# Tuning a minibinder for Dvul_2148

The target is the UPF0102 protein Dvul_2148 from Nitratidesulfovibrio vulgaris.

Target sequence: MVDARHATGQHGEDEAAALLQRTGHRIIARNWRHGGLELDIICETGDTIVFVEVKTRAAHGLTSPTDALTHQKRHRLIRAARAWLAAADAWDRACRFDLVCVTQRGATCTLEHITDAFDLTETLGGGDTSWQPW

Starting binder: MSRVTIAVRDPRDDNFLVLVVHREPGESPEEFAARVKAEQAAMLEAAAEAWGEFDVAYAGLDGEPLSEPELAERDGAPEMESVAAYLRRRR

Predicted structure:
């Protein structure tokens, strides 16, 4: 059964993809899945691979956009990114994680694109990230 | 159905704030244009308050015009002219 939440979420992700394309990103994949892991949007700008998480919520959401990326969620995103890099043989690419927060209010939609939305060092607990092959 | 998109950029870190307004069922072209202007003003105020300075990165009309310019009943500066003027300055 399709409900308002499903339709709103798909609309928000479509708008996020459009925003990324207008701002110089090339979409590589959307809704990539691997062994229970998911990546909403994978794109590139210049030599950088950008993994984009899209969060859709109602106008009076309870948390700030950055609060939507819990420590556990960030770890899952890193695991998903590693799986994609392995599958794409793209270990030599610079990578970053972005967040697009979508707030829907009736026929009005606001998106906020936050680049480099979380610190890999803080998430992984060290000064060096183990997801880089070198 | 008419759809307006306006995007502003924080020049310091490439964060974006984007407004997308769809015309509602039953909304007249004049009502839609007024609502877009109000939403745009609110969004620009929020960007100025949050970032101080910002660039307008994109403004566009997707699908139908906000009102058909040649058939607009209103005299003066309709919402279409405001967006069109911005697009011309970006060229």
């Amino acid at each position: 059964m399709v409900d308002a939440r499903h339709a709103t979420g798909q609309h928000g992700e479509d708008e996020a993809a459009a925003l990324l394309q207008r701002t110089g990103h090339r979409i590589i994949a959307r809704n990539w899945r691997h062994g229970g892991l998911e990546l909403d949007i994978i794109c590139e700008t210049g030599d950088t691979i950008v993994f984009v998480e899209v969060k859709t919520r109602a106008a009076h959401g309870l948390t700030s956009p950055t609060d939507a990326l819990t420590h556990q969620k960030r770890h899952r995103l890193i695991r998903a990114a590693r799986a994609w890099l392995a599958a794409a043989d793209a270990w030599d690419r610079a990578c970053r994680f972005d967040l697009v927060c979508v707030t829907q209010r009736g026929a009005t939609c606001t998106l906020e694109h936050i680049t480099d939305a979380f610190d890999l060092t803080e998430t992984l607990g060290g000064g060096d990230t183990s997801w880089q092959p070198w | 159905m008419s759809r307006v998109t306006i995007a502003v950029r924080d020049p310091r870190d490439d964060n974006f704030l984007v407004l997308v307004v769809h015309r509602e069922p039953g909304e007249s072209p004049e009502e839609f244009a007024a609502r877009v202007k109000a939403e745009q003003a609110a969004m620009l105020e929020a960007a100025a308050e949050a970032w101080g300075e910002f660039d307008v990165a994109y403004a566009g009309l997707d699908g139908e015009p906000l009102s058909e310019p040649e058939l607009a009943e209103r005299d003066g500066a309709p919402e279409m002219e405001s967006v069109a003027a911005y697009l011309r300055r970006r060229r």

All structures and changes in binding here are computed predictions, not measurements.

## The binder's second strand and its neighbors

Do Asn15→Leu, Glu24→Tyr and Glu39→Gln together give a firmer predicted hold on the target than the starting design has? The binder's Asn15, on its second strand, hydrogen-bonds to target Thr115. Its loop residue Glu24 rests on target Ala107, while Glu39, on its first helix, forms a salt bridge with target Arg105 and touches Thr108.

No, predicted binding is far weaker, and the variant cannot be placed reliably. Losing polar contacts may be responsible, but no single substitution can be blamed. The start remains the parent, the best design so far and the base for the next variant.

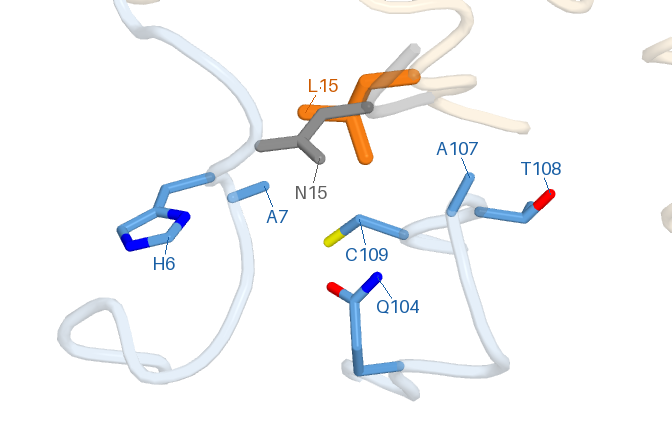
Asn15→Leu, with the old binder laid onto the new pose, shows the old side chain in gray, the new in orange and target residues including Gln104, Ala107 and Thr108 in blue. Only one of the repeated predictions is pictured each time, with dashes for its possible hydrogen bonds; some don't hold up in repeat predictions, and the text doesn't count them.

Binder Val21 only grazes target Ala107 and Thr108. Is the Val21→Ile variant predicted to bind more tightly than the parent?

No, computed binding is essentially unchanged, and the parent stays. Isoleucine makes equally little contact, so its extra carbon probably has little to offer the interface.

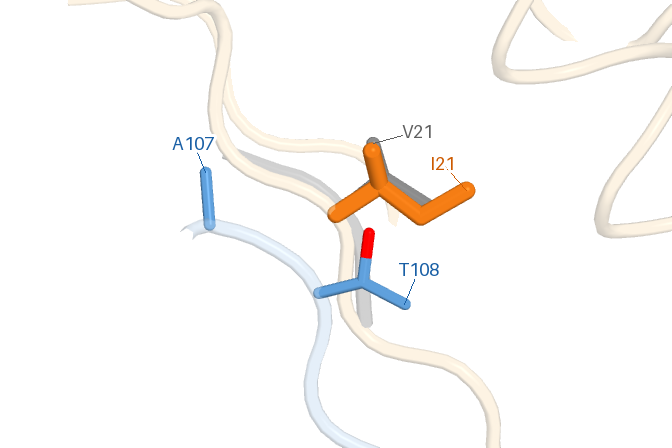
Val21→Ile beside target Ala107 and Thr108.

Is Asn15→Tyr a help, a hindrance or neither? The parent's asparagine hydrogen-bonds to the backbone and side chain of target Thr115.

A large hindrance, the prediction says, leaving no dependable bound arrangement. A bulky ring probably cannot reproduce the close hydrogen bonding of a small polar side chain.

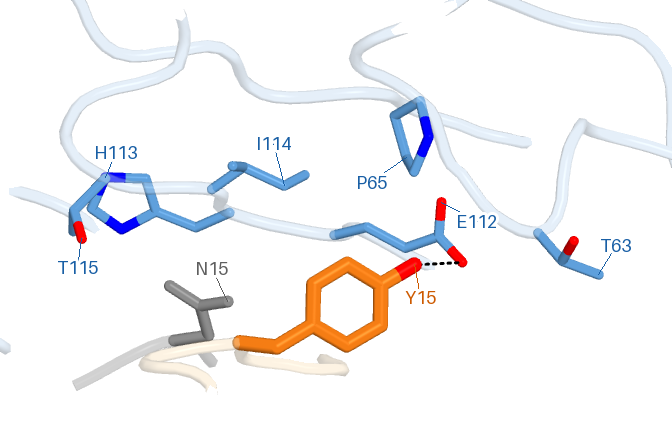
Asn15→Tyr with target residues including His113, Ile114 and Thr115.

Binder Leu17 lies against target Thr110 and Glu112. Is Leu17→His expected to give a firmer hold?

No, the computed hold is much weaker, and the binder's placement becomes uncertain. A rigid, polar ring may fit this surface less well than an aliphatic side chain.

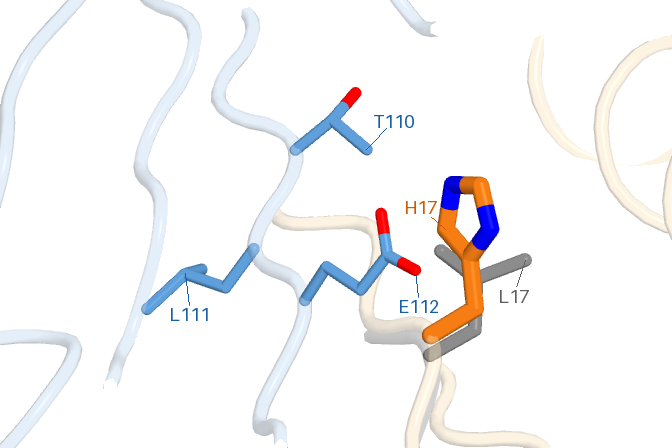
Leu17→His beside target Thr110, Leu111 and Glu112.

## The middle of the strand pairing

Does combining Val18→Leu, Val20→Met and Val21→Phe tighten modelled binding? Binder Val18 and Val20 form backbone hydrogen bonds with target Leu111 and Cys109, pairing strand with strand. Val18 also nestles against target Leu19 and Leu111, Val20 meets target Glu15, and binder Val21 hardly participates.

No, binding is predicted to be far weaker, with no convincing way to dock. All three side chains grow, so crowding is plausible, though their effects cannot be separated.

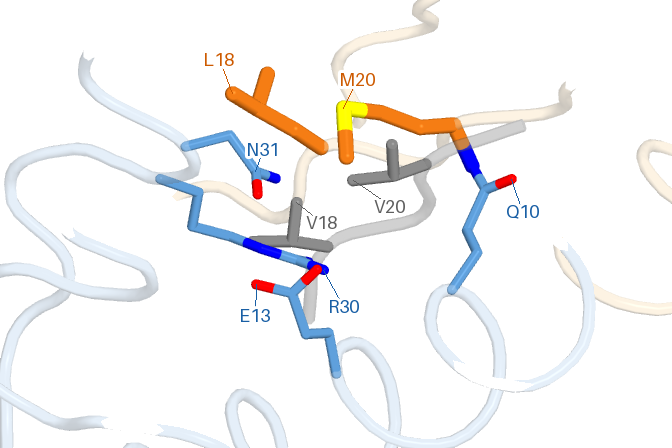
Val20→Met and Val18→Leu, with the old binder laid onto the new pose, near target Gln10, Glu13, Arg30 and Asn31.

What is the verdict on Val18→Tyr alone, replacing the valine that touches target Leu19 and Leu111?

It is a predicted hindrance. Tyrosine keeps the backbone bond to target Leu111, but its side chain now meets Leu19 and Thr23 on the target's helix. Elsewhere, binder Arg3 loses its salt bridge to target Glu15, and the hydrogen bonds around target Thr115 rearrange. The large ring probably shifts how the binder sits.

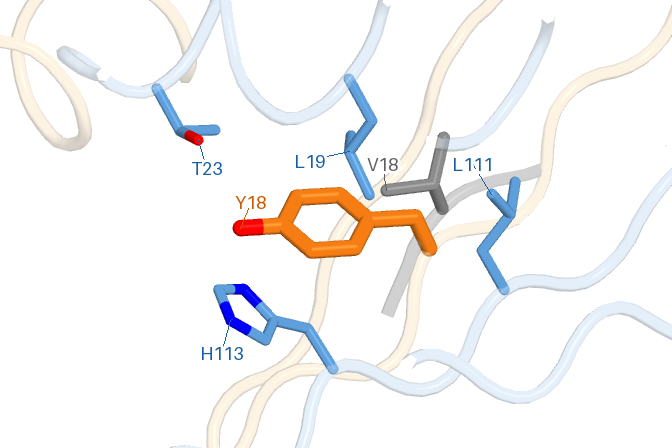
Val18→Tyr among target Leu19, Thr23, Leu111 and His113.

Is Val18→Ala, at the same spot against target Leu19 and Leu111, predicted to leave the target more firmly bound?

Yes, modelled binding is firmer, and this variant becomes the parent. Alanine still touches those leucines and keeps the backbone bond, while binder Phe16 gains packing against target His113. Space seems limited here, and a lone methyl group may let the strands settle together more comfortably.

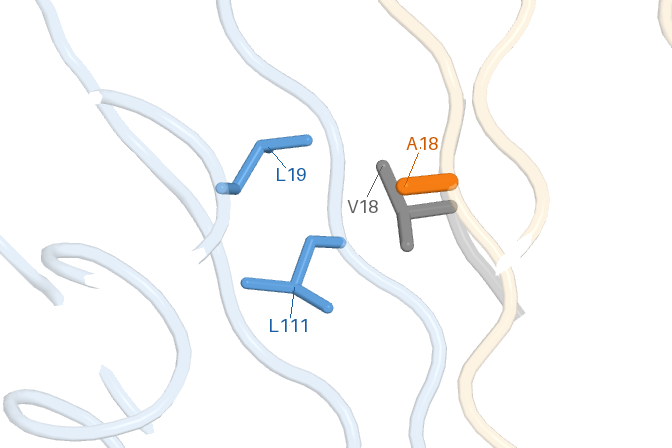
Val18→Ala against target Leu19 and Leu111.

## Along the target's helix and strand

Is a variant with Asn15→Ser, Phe16→Thr and Tyr58→Phe expected to bind more tightly? In the parent, Asn15 bonds to target Thr115, Phe16 leans on target Thr23 and His113, and Tyr58, on the third strand, touches and hydrogen-bonds to target Arg22.

No, predicted binding is about the same, so the parent stays. Serine preserves the bonds to Thr115, threonine keeps the backbone pairing with His113 and touches target Leu19, and phenylalanine meets Arg22 without a hydrogen bond. In this combination, the ring at binder position 16 and the hydroxyl at 58 appear dispensable.

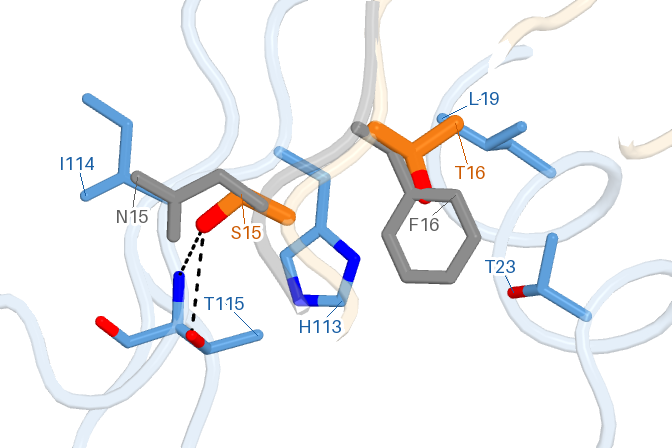
Phe16→Thr and Asn15→Ser with target residues including Leu19, Thr23, His113 and Thr115.

In the current parent, Val20's only steady contact is its backbone bond to target Cys109. Does Val20→Ile help, hinder or do neither?

It hinders predicted binding. Isoleucine reaches target Glu15 and Leu111, but binder Ala18 loses its packing against Leu111, as does binder Phe16 against target His113. The added contact may come at the expense of the fit farther along the strand.

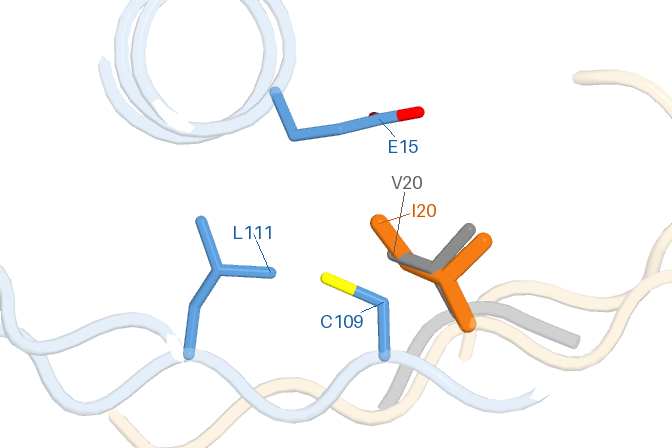
Val20→Ile beside target Glu15, Cys109 and Leu111.

The binder's own Leu19 just brushes target Thr108, Cys109 and Thr110. Is the computed hold on the target firmer after Leu19→Ser?

No, it is predicted to be just as firm, and leucine stays. Serine is similarly peripheral, which suggests that this side chain matters little to the interface.

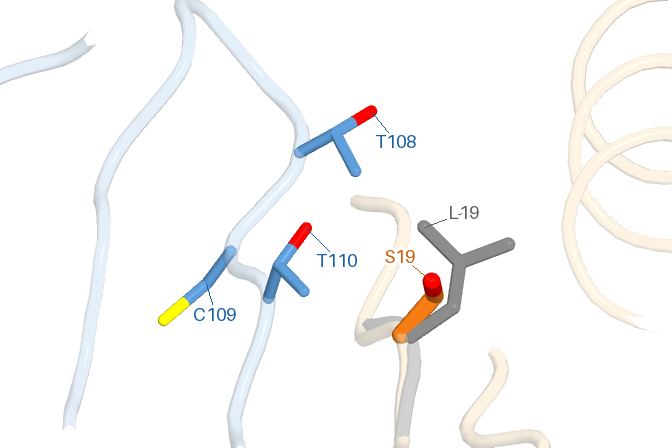
Binder Leu19→Ser near target Thr108, Cys109 and Thr110.

Thr5, on the binder's first strand, has no lasting contact with the target. Is the Thr5→Glu variant predicted to bind more tightly?

Yes, its computed binding is tighter, and it becomes the parent. Glutamate forms a salt bridge with Arg22 on the target's helix. Its reach and negative charge probably let it engage that positive side chain.

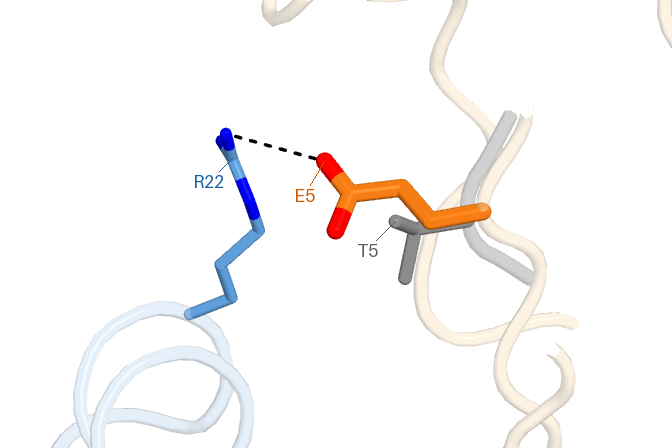
Thr5→Glu beside target Arg22.

## Around the rim of the interface

Are Leu19→Val, Pro25→Ala and Ala42→Glu together a help, a hindrance or neither? Binder Leu19 skims the target's strand, while Pro25 in a loop and Ala42 on the first helix make no consistent contact.

Neither, according to the prediction, and none is kept. The new side chains stay as uninvolved as the old, which probably explains the flat result.

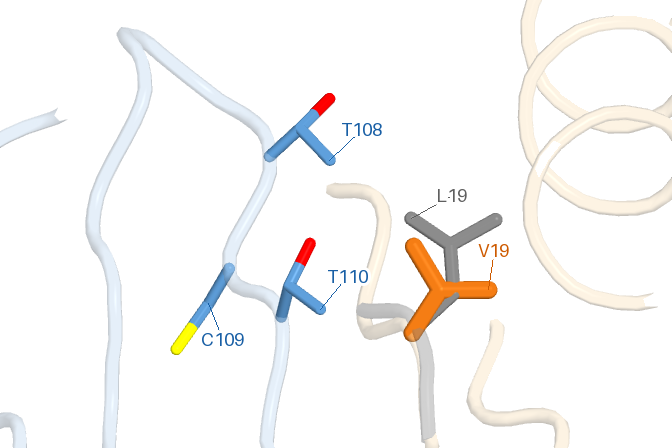
Binder Leu19→Val near target Thr108, Cys109 and Thr110.

Do Asn15→Ala, Leu17→Val and Glu39→Leu firm up the modelled complex? The parent's Asn15 bonds to target Thr115 and touches Ile114, its Leu17 now only brushes target Thr110 and Leu111, and its Glu39 pairs with target Arg105 while resting on Thr108.

No, the predicted hold is weaker. Alanine loses asparagine's hydrogen bonds, leucine cannot form the salt bridge, and valine makes little contact. The missing polar interactions are a likely cause, though binder Ala18 also loses touch with target Leu19.

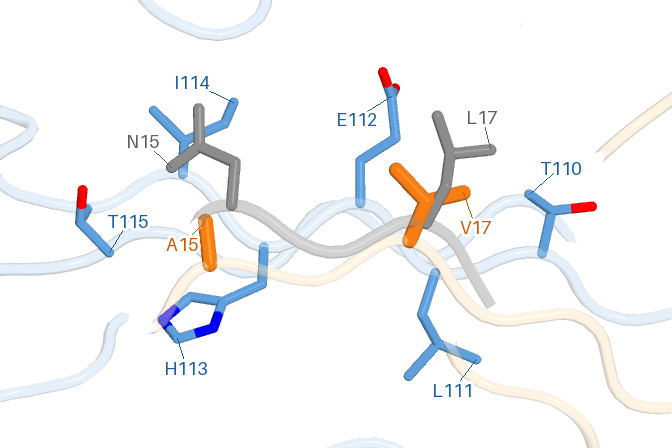
Asn15→Ala and Leu17→Val along target Thr110 through Thr115.

Does computed binding tighten with His22→Asp, Ala50→Lys and Asp75→Ile? Binder His22 makes a backbone bond to target Ala107, while Ala50 and Asp75, on the binder's first and second helices, have no regular target partner.

Yes, slightly, in the prediction, and all three pass into the new parent. Asp22 keeps the backbone bond, Ile75 remains uninvolved, and Lys50 forms a salt bridge with target Glu112. That charge pair is a plausible explanation, but it is not tested alone.

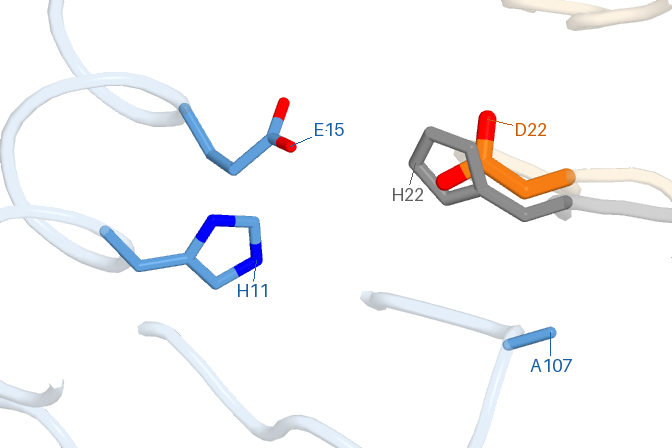
His22→Asp with target His11, Glu15 and Ala107.

What is the verdict on Glu5→Thr, Glu39→Arg and Tyr58→Phe? The parent's Glu5 and Glu39 form salt bridges with target Arg22 and Arg105, respectively, and its Tyr58 lies against Arg22.

Neither help nor hindrance is predicted, and the parent stays. The salt bridges disappear, but threonine touches and hydrogen-bonds to Arg22, phenylalanine adds contact with target Leu19, and arginine rests on target Thr108. These contacts may offset the lost charge pairs.

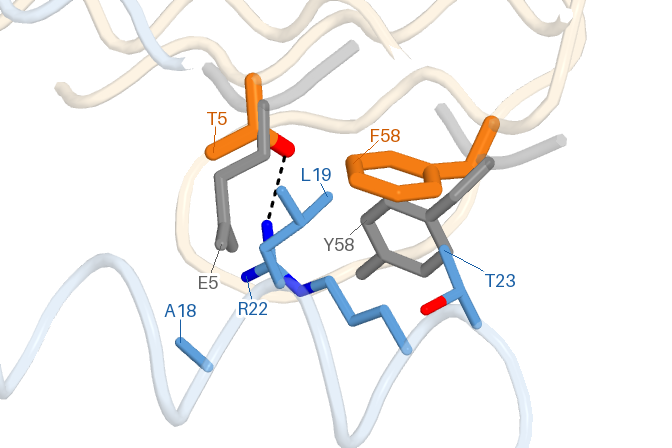
Tyr58→Phe and Glu5→Thr beside target Ala18, Leu19, Arg22 and Thr23.

Binder Asp14, at the start of the second strand, scarcely reaches target Thr115. Is Asp14→Arg expected to secure the target more firmly?

No, computed binding is about level, so aspartate stays. Arginine forms a salt bridge with target Asp116 but also approaches the positive target Arg96, so attraction and repulsion may cancel.

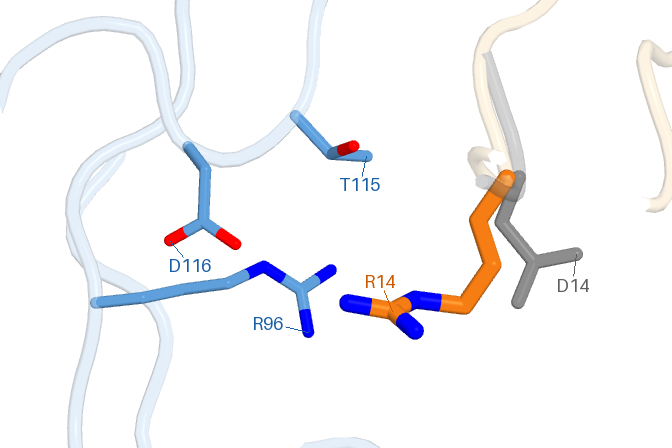
Asp14→Arg among target Arg96, Thr115 and Asp116.

Is a variant carrying Glu5→Asp, Asn15→Ser and Val20→Tyr predicted to bind more tightly? The parent's Glu5 pairs with target Arg22, its Asn15 bonds to target Thr115, and its Val20 makes a backbone bond to target Cys109.

No, modelled binding is slightly weaker. Aspartate keeps the salt bridge, and tyrosine adds packing against target Glu15, Cys109 and Leu111, plus a hydrogen bond to the backbone of target Leu19. Serine, however, loses the bonds to Thr115 this time. That loss may outweigh the gains, though the substitutions cannot be judged separately.

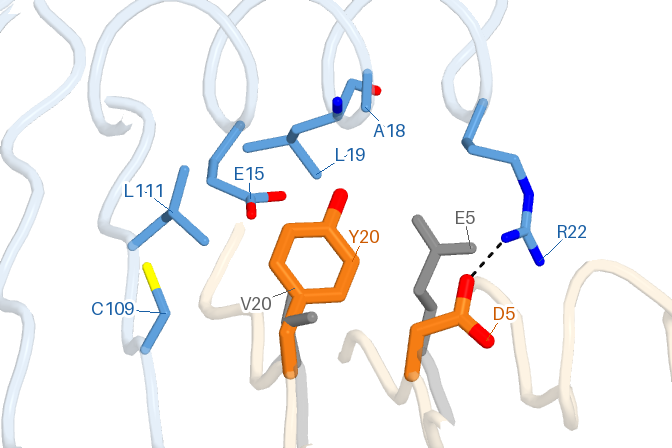
Val20→Tyr and Glu5→Asp with target residues including Glu15, Leu19, Arg22, Cys109 and Leu111.

## The interface as a whole

The best design carries Thr5→Glu, Val18→Ala, His22→Asp, Ala50→Lys and Asp75→Ile. It is predicted to bind far better than the start, with a confidently modelled interface.

Final binder: MSRVEIAVRDPRDDNFLALVVDREPGESPEEFAARVKAEQAAMLEAAAEKWGEFDVAYAGLDGEPLSEPELAERIGAPEMESVAAYLRRRR

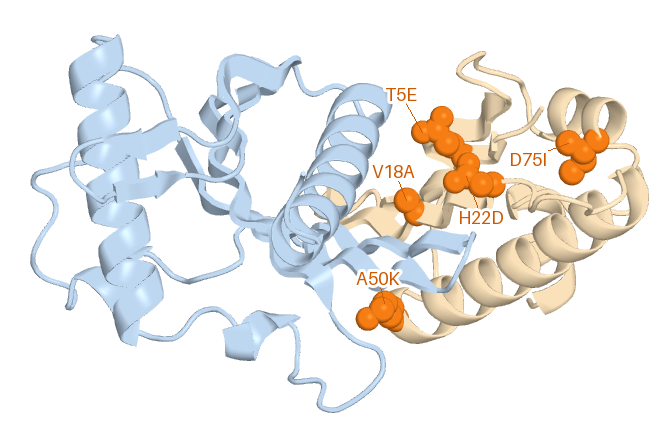
The final complex, with the target in pale blue, the binder in pale orange and side chains that differ from the start as orange spheres.

The predictions favor a binder strand whose positions 16, 18, 20 and 22 pair through the backbone with target His113, Leu111, Cys109 and Ala107. Compact side chains suit its middle: alanine does best at 18, and nothing tried improves on valine at 20. Position 15 favors a small polar residue that bonds to target Thr115, which asparagine does more consistently than serine. Position 17 prefers leucine to histidine, while 19 and 21 tolerate modest changes.

Around this strand, the favored design matches charges: binder Arg3 with target Glu15, Glu5 with target Arg22, Glu39 with target Arg105, and Lys50 with target Glu112. Only Glu5 shows a predicted benefit in isolation, and other contacts may stand in for it. The predictions argue against bulky rings at binder positions 15 and 18, and against adding contact at one position while loosening the fit along the rest of the strand.